Mutating a minibinder against a Deinococcus GerMN domain-containing protein

Target sequence: MYFTDPQVQRLKPETRTIQVVQTNPRAVAQAAVNVWTQGPFDKGLLGVVPTGSVAPKVYLRGQHFFVDLPESYAKLRYGTSGERMLLCTLTRTLLDSRGQDVTFLLAGQNVETLGHLDLREPYTREDCADQ

Starting binder, 63 residues: QRRRLSPAIKRELLLAMADILNEGGSVDEFKNLPEVYRDYPKYMERNADGSYSARERELEALQ

Predicted complex (target, then binder):
Amino acid sequence: MYFTDPQVQRLKPETRTIQVVQTNPRAVAQAAVNVWTQGPFDKGLLGVVPTGSVAPKVYLRGQHFFVDLPESYAKLRYGTSGERMLLCTLTRTLLDSRGQDVTFLLAGQNVETLGHLDLREPYTREDCADQ
Amino acid sequence: QRRRLSPAIKRELLLAMADILNEGGSVDEFKNLPEVYRDYPKYMERNADGSYSARERELEALQ
């Protein structure tokens, strides 16, 4: 799992054990994104979306994820750093164990940006490099 | 205001739907993607053994 630091500047891993009923890769990925939406257990880490936010819907085709963000995520009024943490904590959470890239949709649509950052192209692990 | 998926993304999601149907899943997983959910009968074929196949020619014609 990936979250952010209190300054919203860095990706931070948190190891979580997630029990899933289904073992297919899409269902496992959706369970991970549901936990991502709930936020970290570690008090030194910060969740990227407010408590009670709707979880994104995850689709998978081969090595490519498609993540449909709820429309409310475009209304969070984050700056560039907050948007980068939102997209990259999701990307790294999904790509940590499988897949090559993540394409983000907003309310079921292709859009150019979330607010600041580009959604026209897939996000890769390299786009979301952690330091 | 336009609410569309790119043709490439729509193609990939229709292929993902075929995979889900062949695993015993439901088209309802796609109900929030109206271009996939409403259009899938044009792009899916049910075989005699009950499995689903994507109609490759229709998928290639997506713009």

The site spans a strand surface carrying the target's K57, Y59, R61, F66 and L105, flanked by the loop around N110 and by R26 on a helix. The binder covers it with its first helix and neighboring loops.

All structures and changes in binding here come from computation, not experiment. Each variant is compared with the current lead, initially the starting binder, and its mutations carry forward only if it ranks better.

1. What happens with L to H at position 33, where the binder's loop rests on the target's Y59 and G108? Prediction: The variant ranks far worse. No reliable bound arrangement emerges, perhaps because polar histidine suits this patch less than a hydrocarbon side chain does.

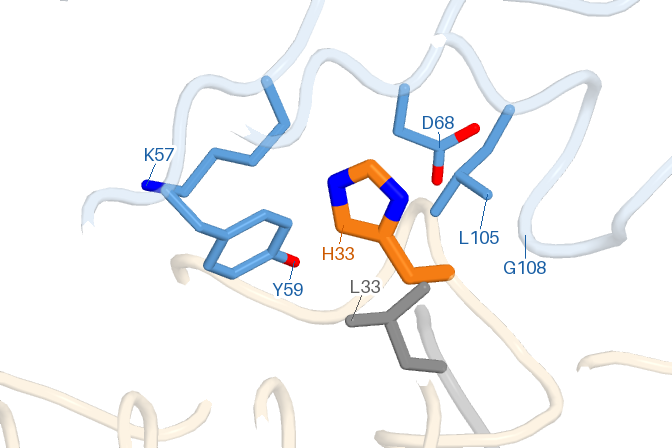
L to H at position 33 near the target's Y59 and G108, with the old side chain gray, the new one orange and target residues blue. In every panel, a dashed line is a polar contact in that particular model; the discussion ignores those that don't recur across predictions.

2. In the binder's first helix, E12 lies against the target's F66. What does E to Q at position 12 do? Prediction: It ranks better and becomes the current lead. The F66 contact remains, and a neutral amide is probably easier than a charge to place against an aromatic ring.

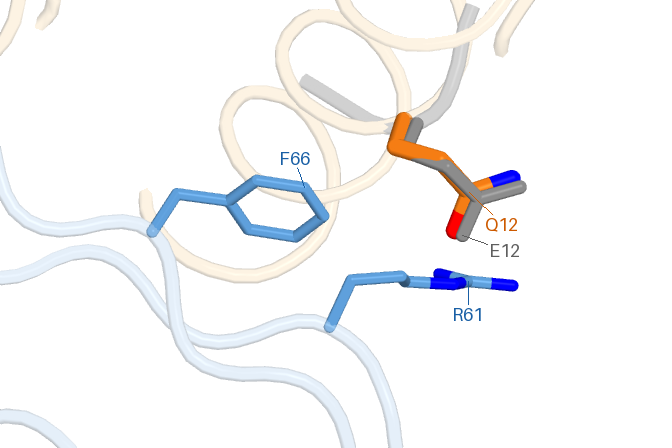
E to Q at position 12, with the target's R61 and F66.

3. How does L to I at position 33 fare against the target's Y59 and G108? Prediction: This variant ranks better and takes the lead. Isoleucine keeps both contacts, and the binder's Q1 now meets the target's E112. The branched shape may fit more snugly while staying nonpolar.

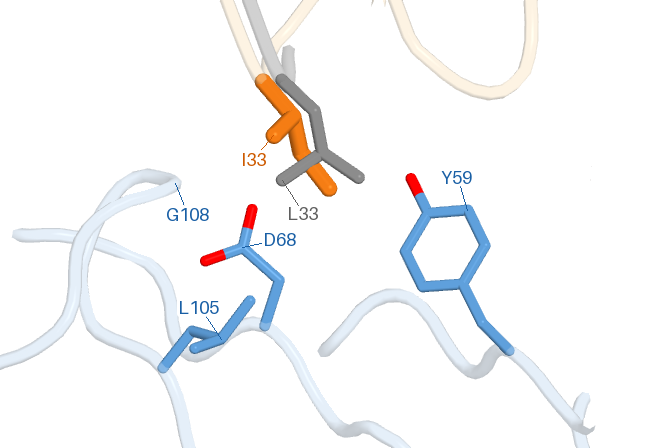
L to I at position 33, with the target's Y59, D68, L105 and G108.

4. The binder's F30 leans on the target's Y59. What about F to H at position 30? Prediction: The result ranks far worse. Histidine still touches Y59 and hydrogen bonds to it, but the binder's E29 loses its backbone hydrogen bond to that residue. The smaller, polar ring may unsettle the loop.

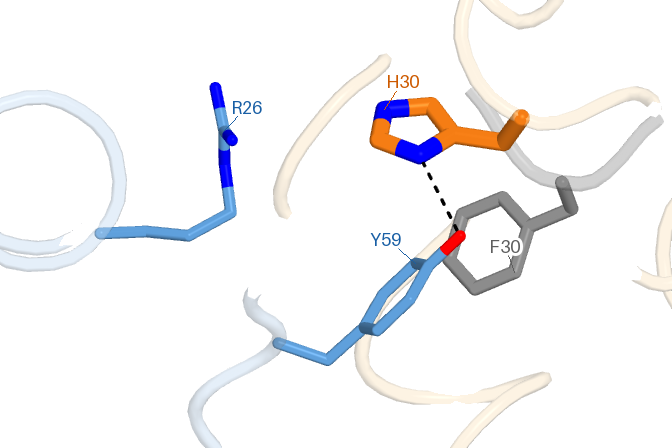
F to H at position 30, with the target's R26 and Y59.

5. The binder's E29 forms a salt bridge with the target's K57 and a backbone hydrogen bond to Y59. What follows from E to T at position 29? Prediction: It ranks worse. The backbone bond survives, but short, neutral threonine loses K57, a likely cause of the decline.

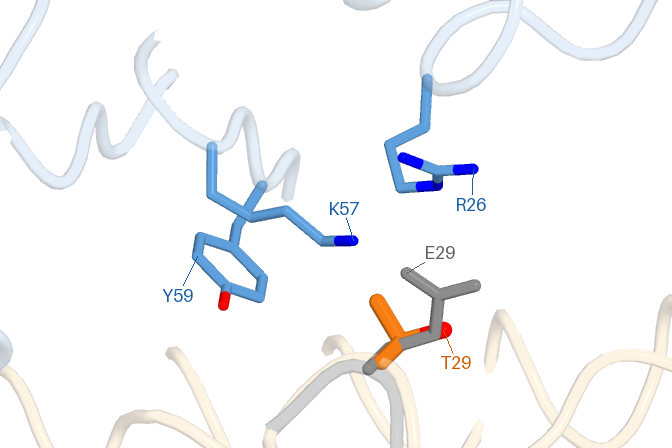
E to T at position 29, with the target's R26, K57 and Y59.

6. The binder's L5 touches the target's L105 and Q109, while its F30 touches Y59. How do L to H at position 5 and F to W at position 30 fare together? Prediction: The pair ranks far worse, with no dependable placement on the target. Polarity at 5 or bulk at 30 could be responsible.

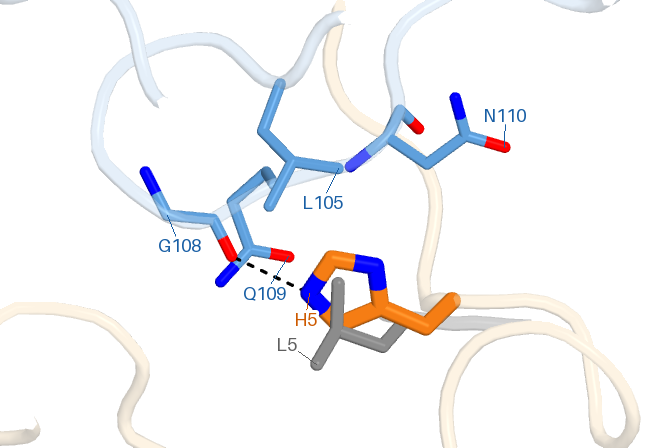
L to H at position 5, with the target's L105, G108, Q109 and N110.

7. What comes of L to F at position 13, a helix residue touching the target's Y59 and F66? Prediction: The variant ranks worse. The ring keeps both partners and also reaches the target's L105, but the binder's I9 parts from the target's T103. The extra bulk may nudge the helix out of place.

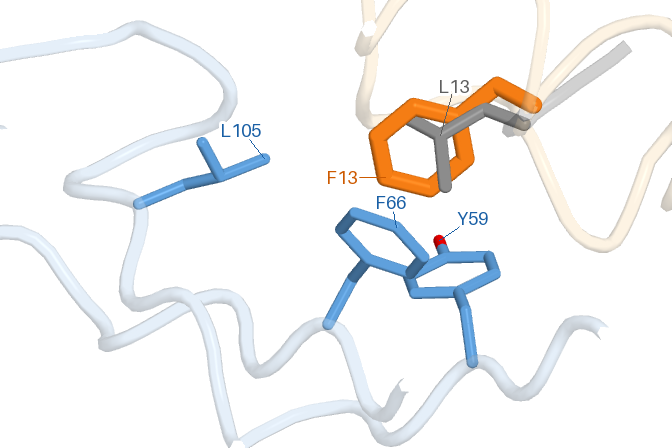
L to F at position 13, with the target's Y59, F66 and L105.

8. The binder's Q1 touches the target's E112. What is the effect of Q to Y at position 1? Prediction: This ranks worse. Tyrosine finds no lasting partner, and the binder's I9 loses the target's T103. The contacts explain little, since neither lost one appears in the starting design.

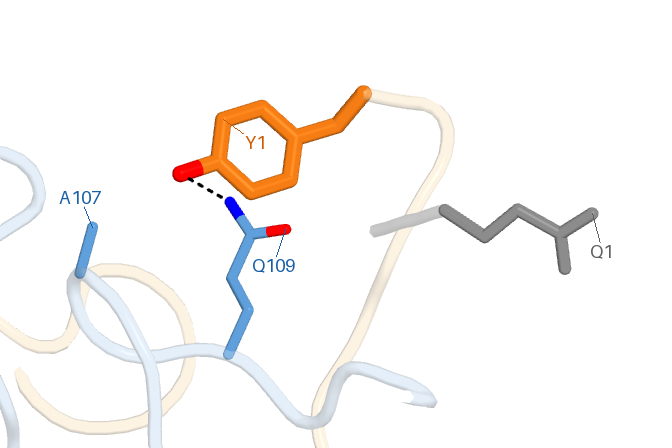
Q to Y at position 1 near the target's A107 and Q109, with the old binder overlaid on the new pose.

9. How does the binder respond to L to P at position 15, where its helix meets the target's R61? Prediction: It ranks worse, although the R61 contact persists. Proline cannot donate a backbone hydrogen bond, so it probably strains the helix.

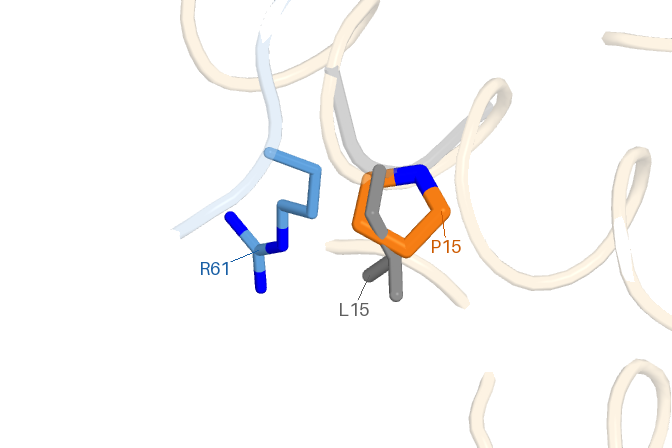
L to P at position 15, with the target's R61.

10. The binder's S6 makes a backbone hydrogen bond to the target's N110, and its E23 grazes the target's N24. What about S to Y at position 6 with E to Q at position 23? Prediction: Together they rank better, giving a new lead. Tyrosine keeps the bond and also lies against N110, while glutamine settles against N24. Either gain could help, and the binder's Q1 and I9 lose the target's E112 and T103, respectively.

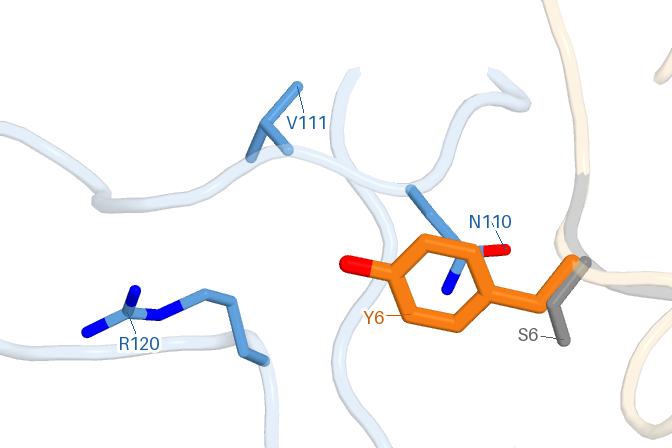
S to Y at position 6, with the target's N110, V111 and R120.

11. What does E to D at position 29 do, where glutamate engages the target's K57 and Y59? Prediction: Aspartate ranks worse. Both the salt bridge and the backbone bond remain, so charge alone seems insufficient. Glutamate's extra length may allow a more relaxed geometry.

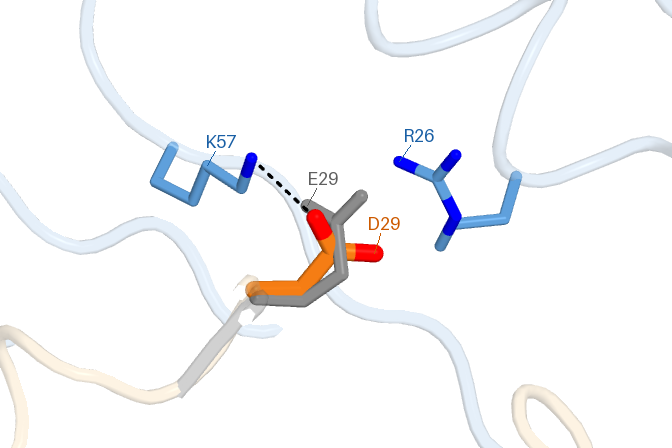
E to D at position 29, with the target's R26 and K57.

12. The binder's R3 rests against the target's Q109. How does R to Q at position 3 compare? Prediction: The ranking is about the same, so R3 stays. Glutamine only brushes Q109, suggesting that this contact contributes little.

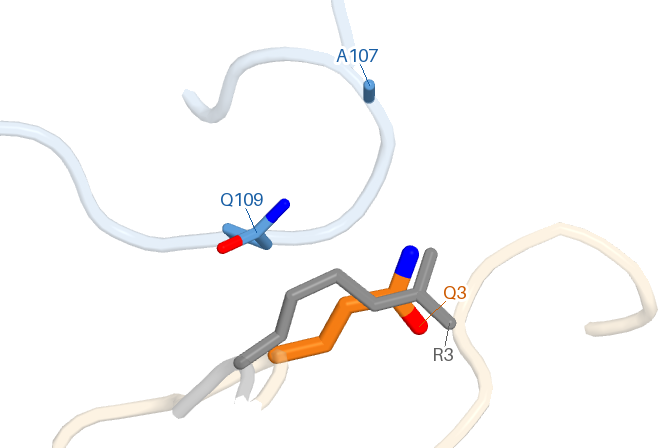
R to Q at position 3, with the target's A107 and Q109.

13. What happens with A to Q at position 16, a helix residue in faint contact with the target's L60 and R61? Prediction: The variant ranks far worse. Glutamine presses against the target's Y59 and L60 and hydrogen bonds to the L60 backbone, while the binder's Q23 leaves the target's N24. The longer side chain may prop the helix away.

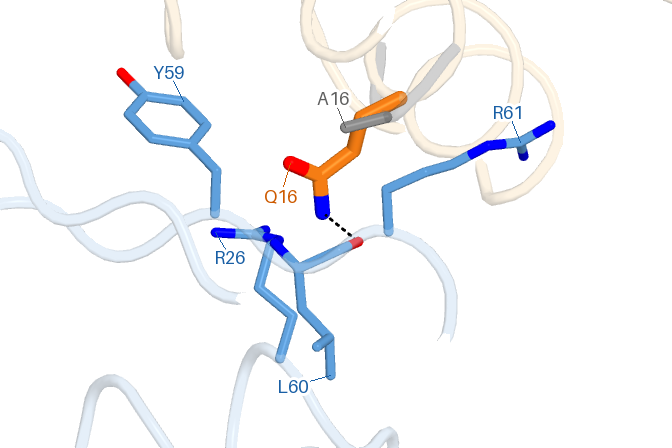
A to Q at position 16, with the target's R26, Y59, L60 and R61.

14. The binder's Y6 meets the target's N110, and its I33 meets Y59 and G108. What follows from Y to S at position 6 with I to L at position 33? Prediction: This double reversion ranks worse. Serine retains only the backbone bond, and leucine keeps both partners. Lost ring contact or a looser fit at 33 could explain it.

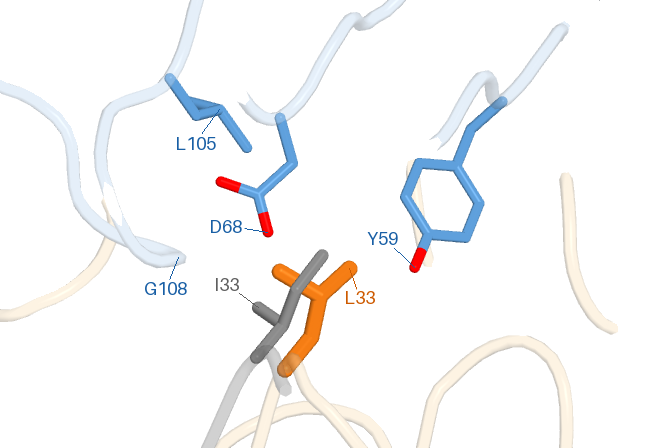
I to L at position 33, with the target's Y59, D68, L105 and G108.

15. How does E to W at position 29 fare in place of the glutamate that pairs with the target's K57? Prediction: It ranks far worse. Tryptophan touches the target's R26, Q30, K57 and Y59 and hydrogen bonds to the V58 backbone, but the salt bridge is gone. The binder's I20 and Q23 also lose the target's R26 and N24, which suggests crowding.

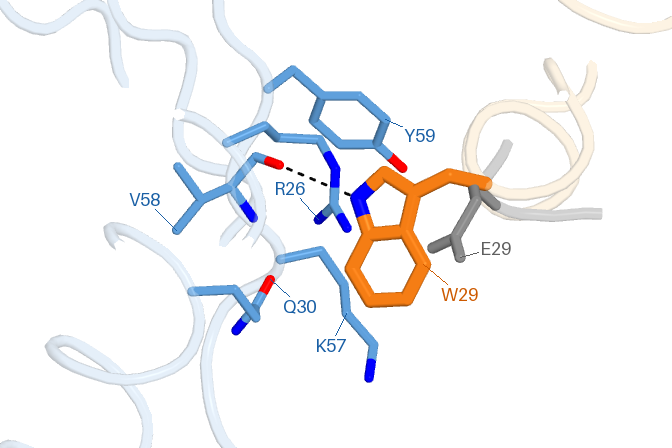
E to W at position 29, with the target's R26, Q30, K57, V58 and Y59.

16. And E to H at position 29, again replacing the partner of the target's K57? Prediction: Histidine ranks worse. It still touches K57 and adds hydrogen bonds to the target's R26 and V58 backbone, but these apparently cannot replace a well-placed salt bridge.

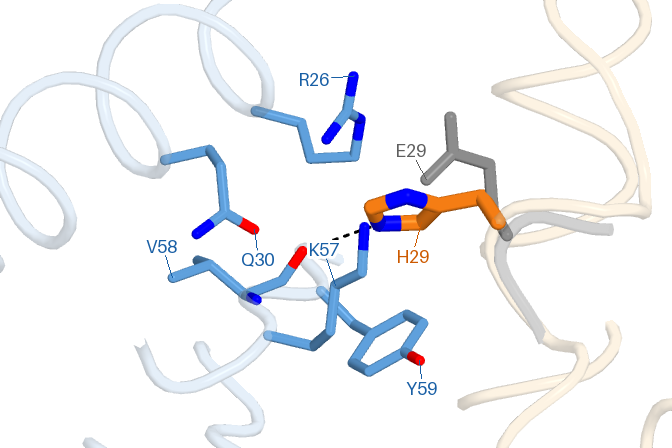
E to H at position 29, with the target's R26, Q30, K57, V58 and Y59.

17. The binder's Q23 lies against the target's N24. What does Q to A at position 23 do? Prediction: It ranks about level, so Q23 stays. Alanine scarcely reaches N24, implying that this contact matters little and that Y6 may be the more useful mutation in variant 10.

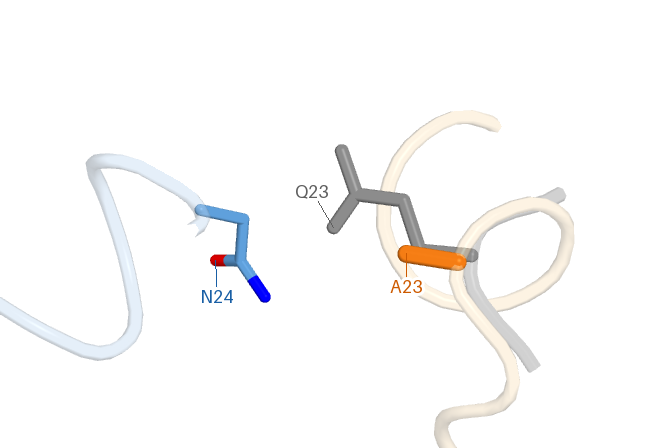
Q to A at position 23, with the target's N24.

The best design overall is variant 10, carrying Y6, Q12, Q23 and I33. It ranks far better than the start in predicted binding, and its interface is modelled with confidence.

Final binder: QRRRLYPAIKRQLLLAMADILNQGGSVDEFKNIPEVYRDYPKYMERNADGSYSARERELEALQ

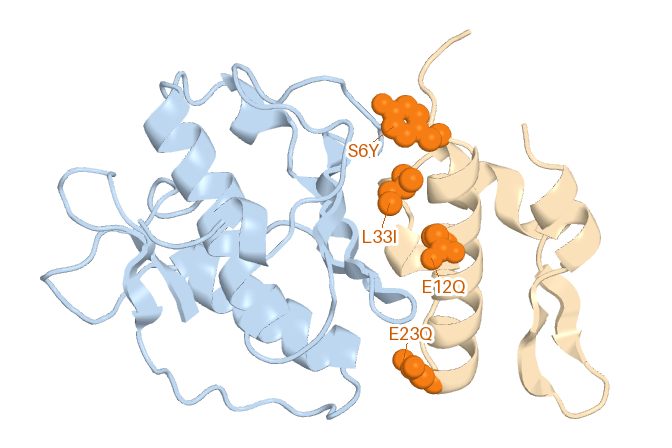
The final complex, with the target pale blue, the binder pale orange and side chains that differ from the start as orange spheres.

The predictions favor a binder that surrounds the target's Y59 with nonpolar side chains: leucine at 13, phenylalanine at 30 and isoleucine at 33. Beside the target's F66, they prefer neutral glutamine to glutamate at binder position 12. At 29, glutamate outranks every alternative tried, probably by offering both the charge and the reach to meet the target's K57. Tyrosine at 6 likely helps against the target's N110, though it is never changed alone. The binder's L5, I9 and D19 remain against the target's L105, F66 and R61, respectively, but their individual worth is untested. Binder positions 3 and 23 appear tolerant.

The predictions disfavor histidine at 30 or 33, proline at 15, tyrosine at 1, and larger side chains in place of the binder's L13 or small A16. Extra contacts do not ensure better predicted binding, especially when they displace existing ones.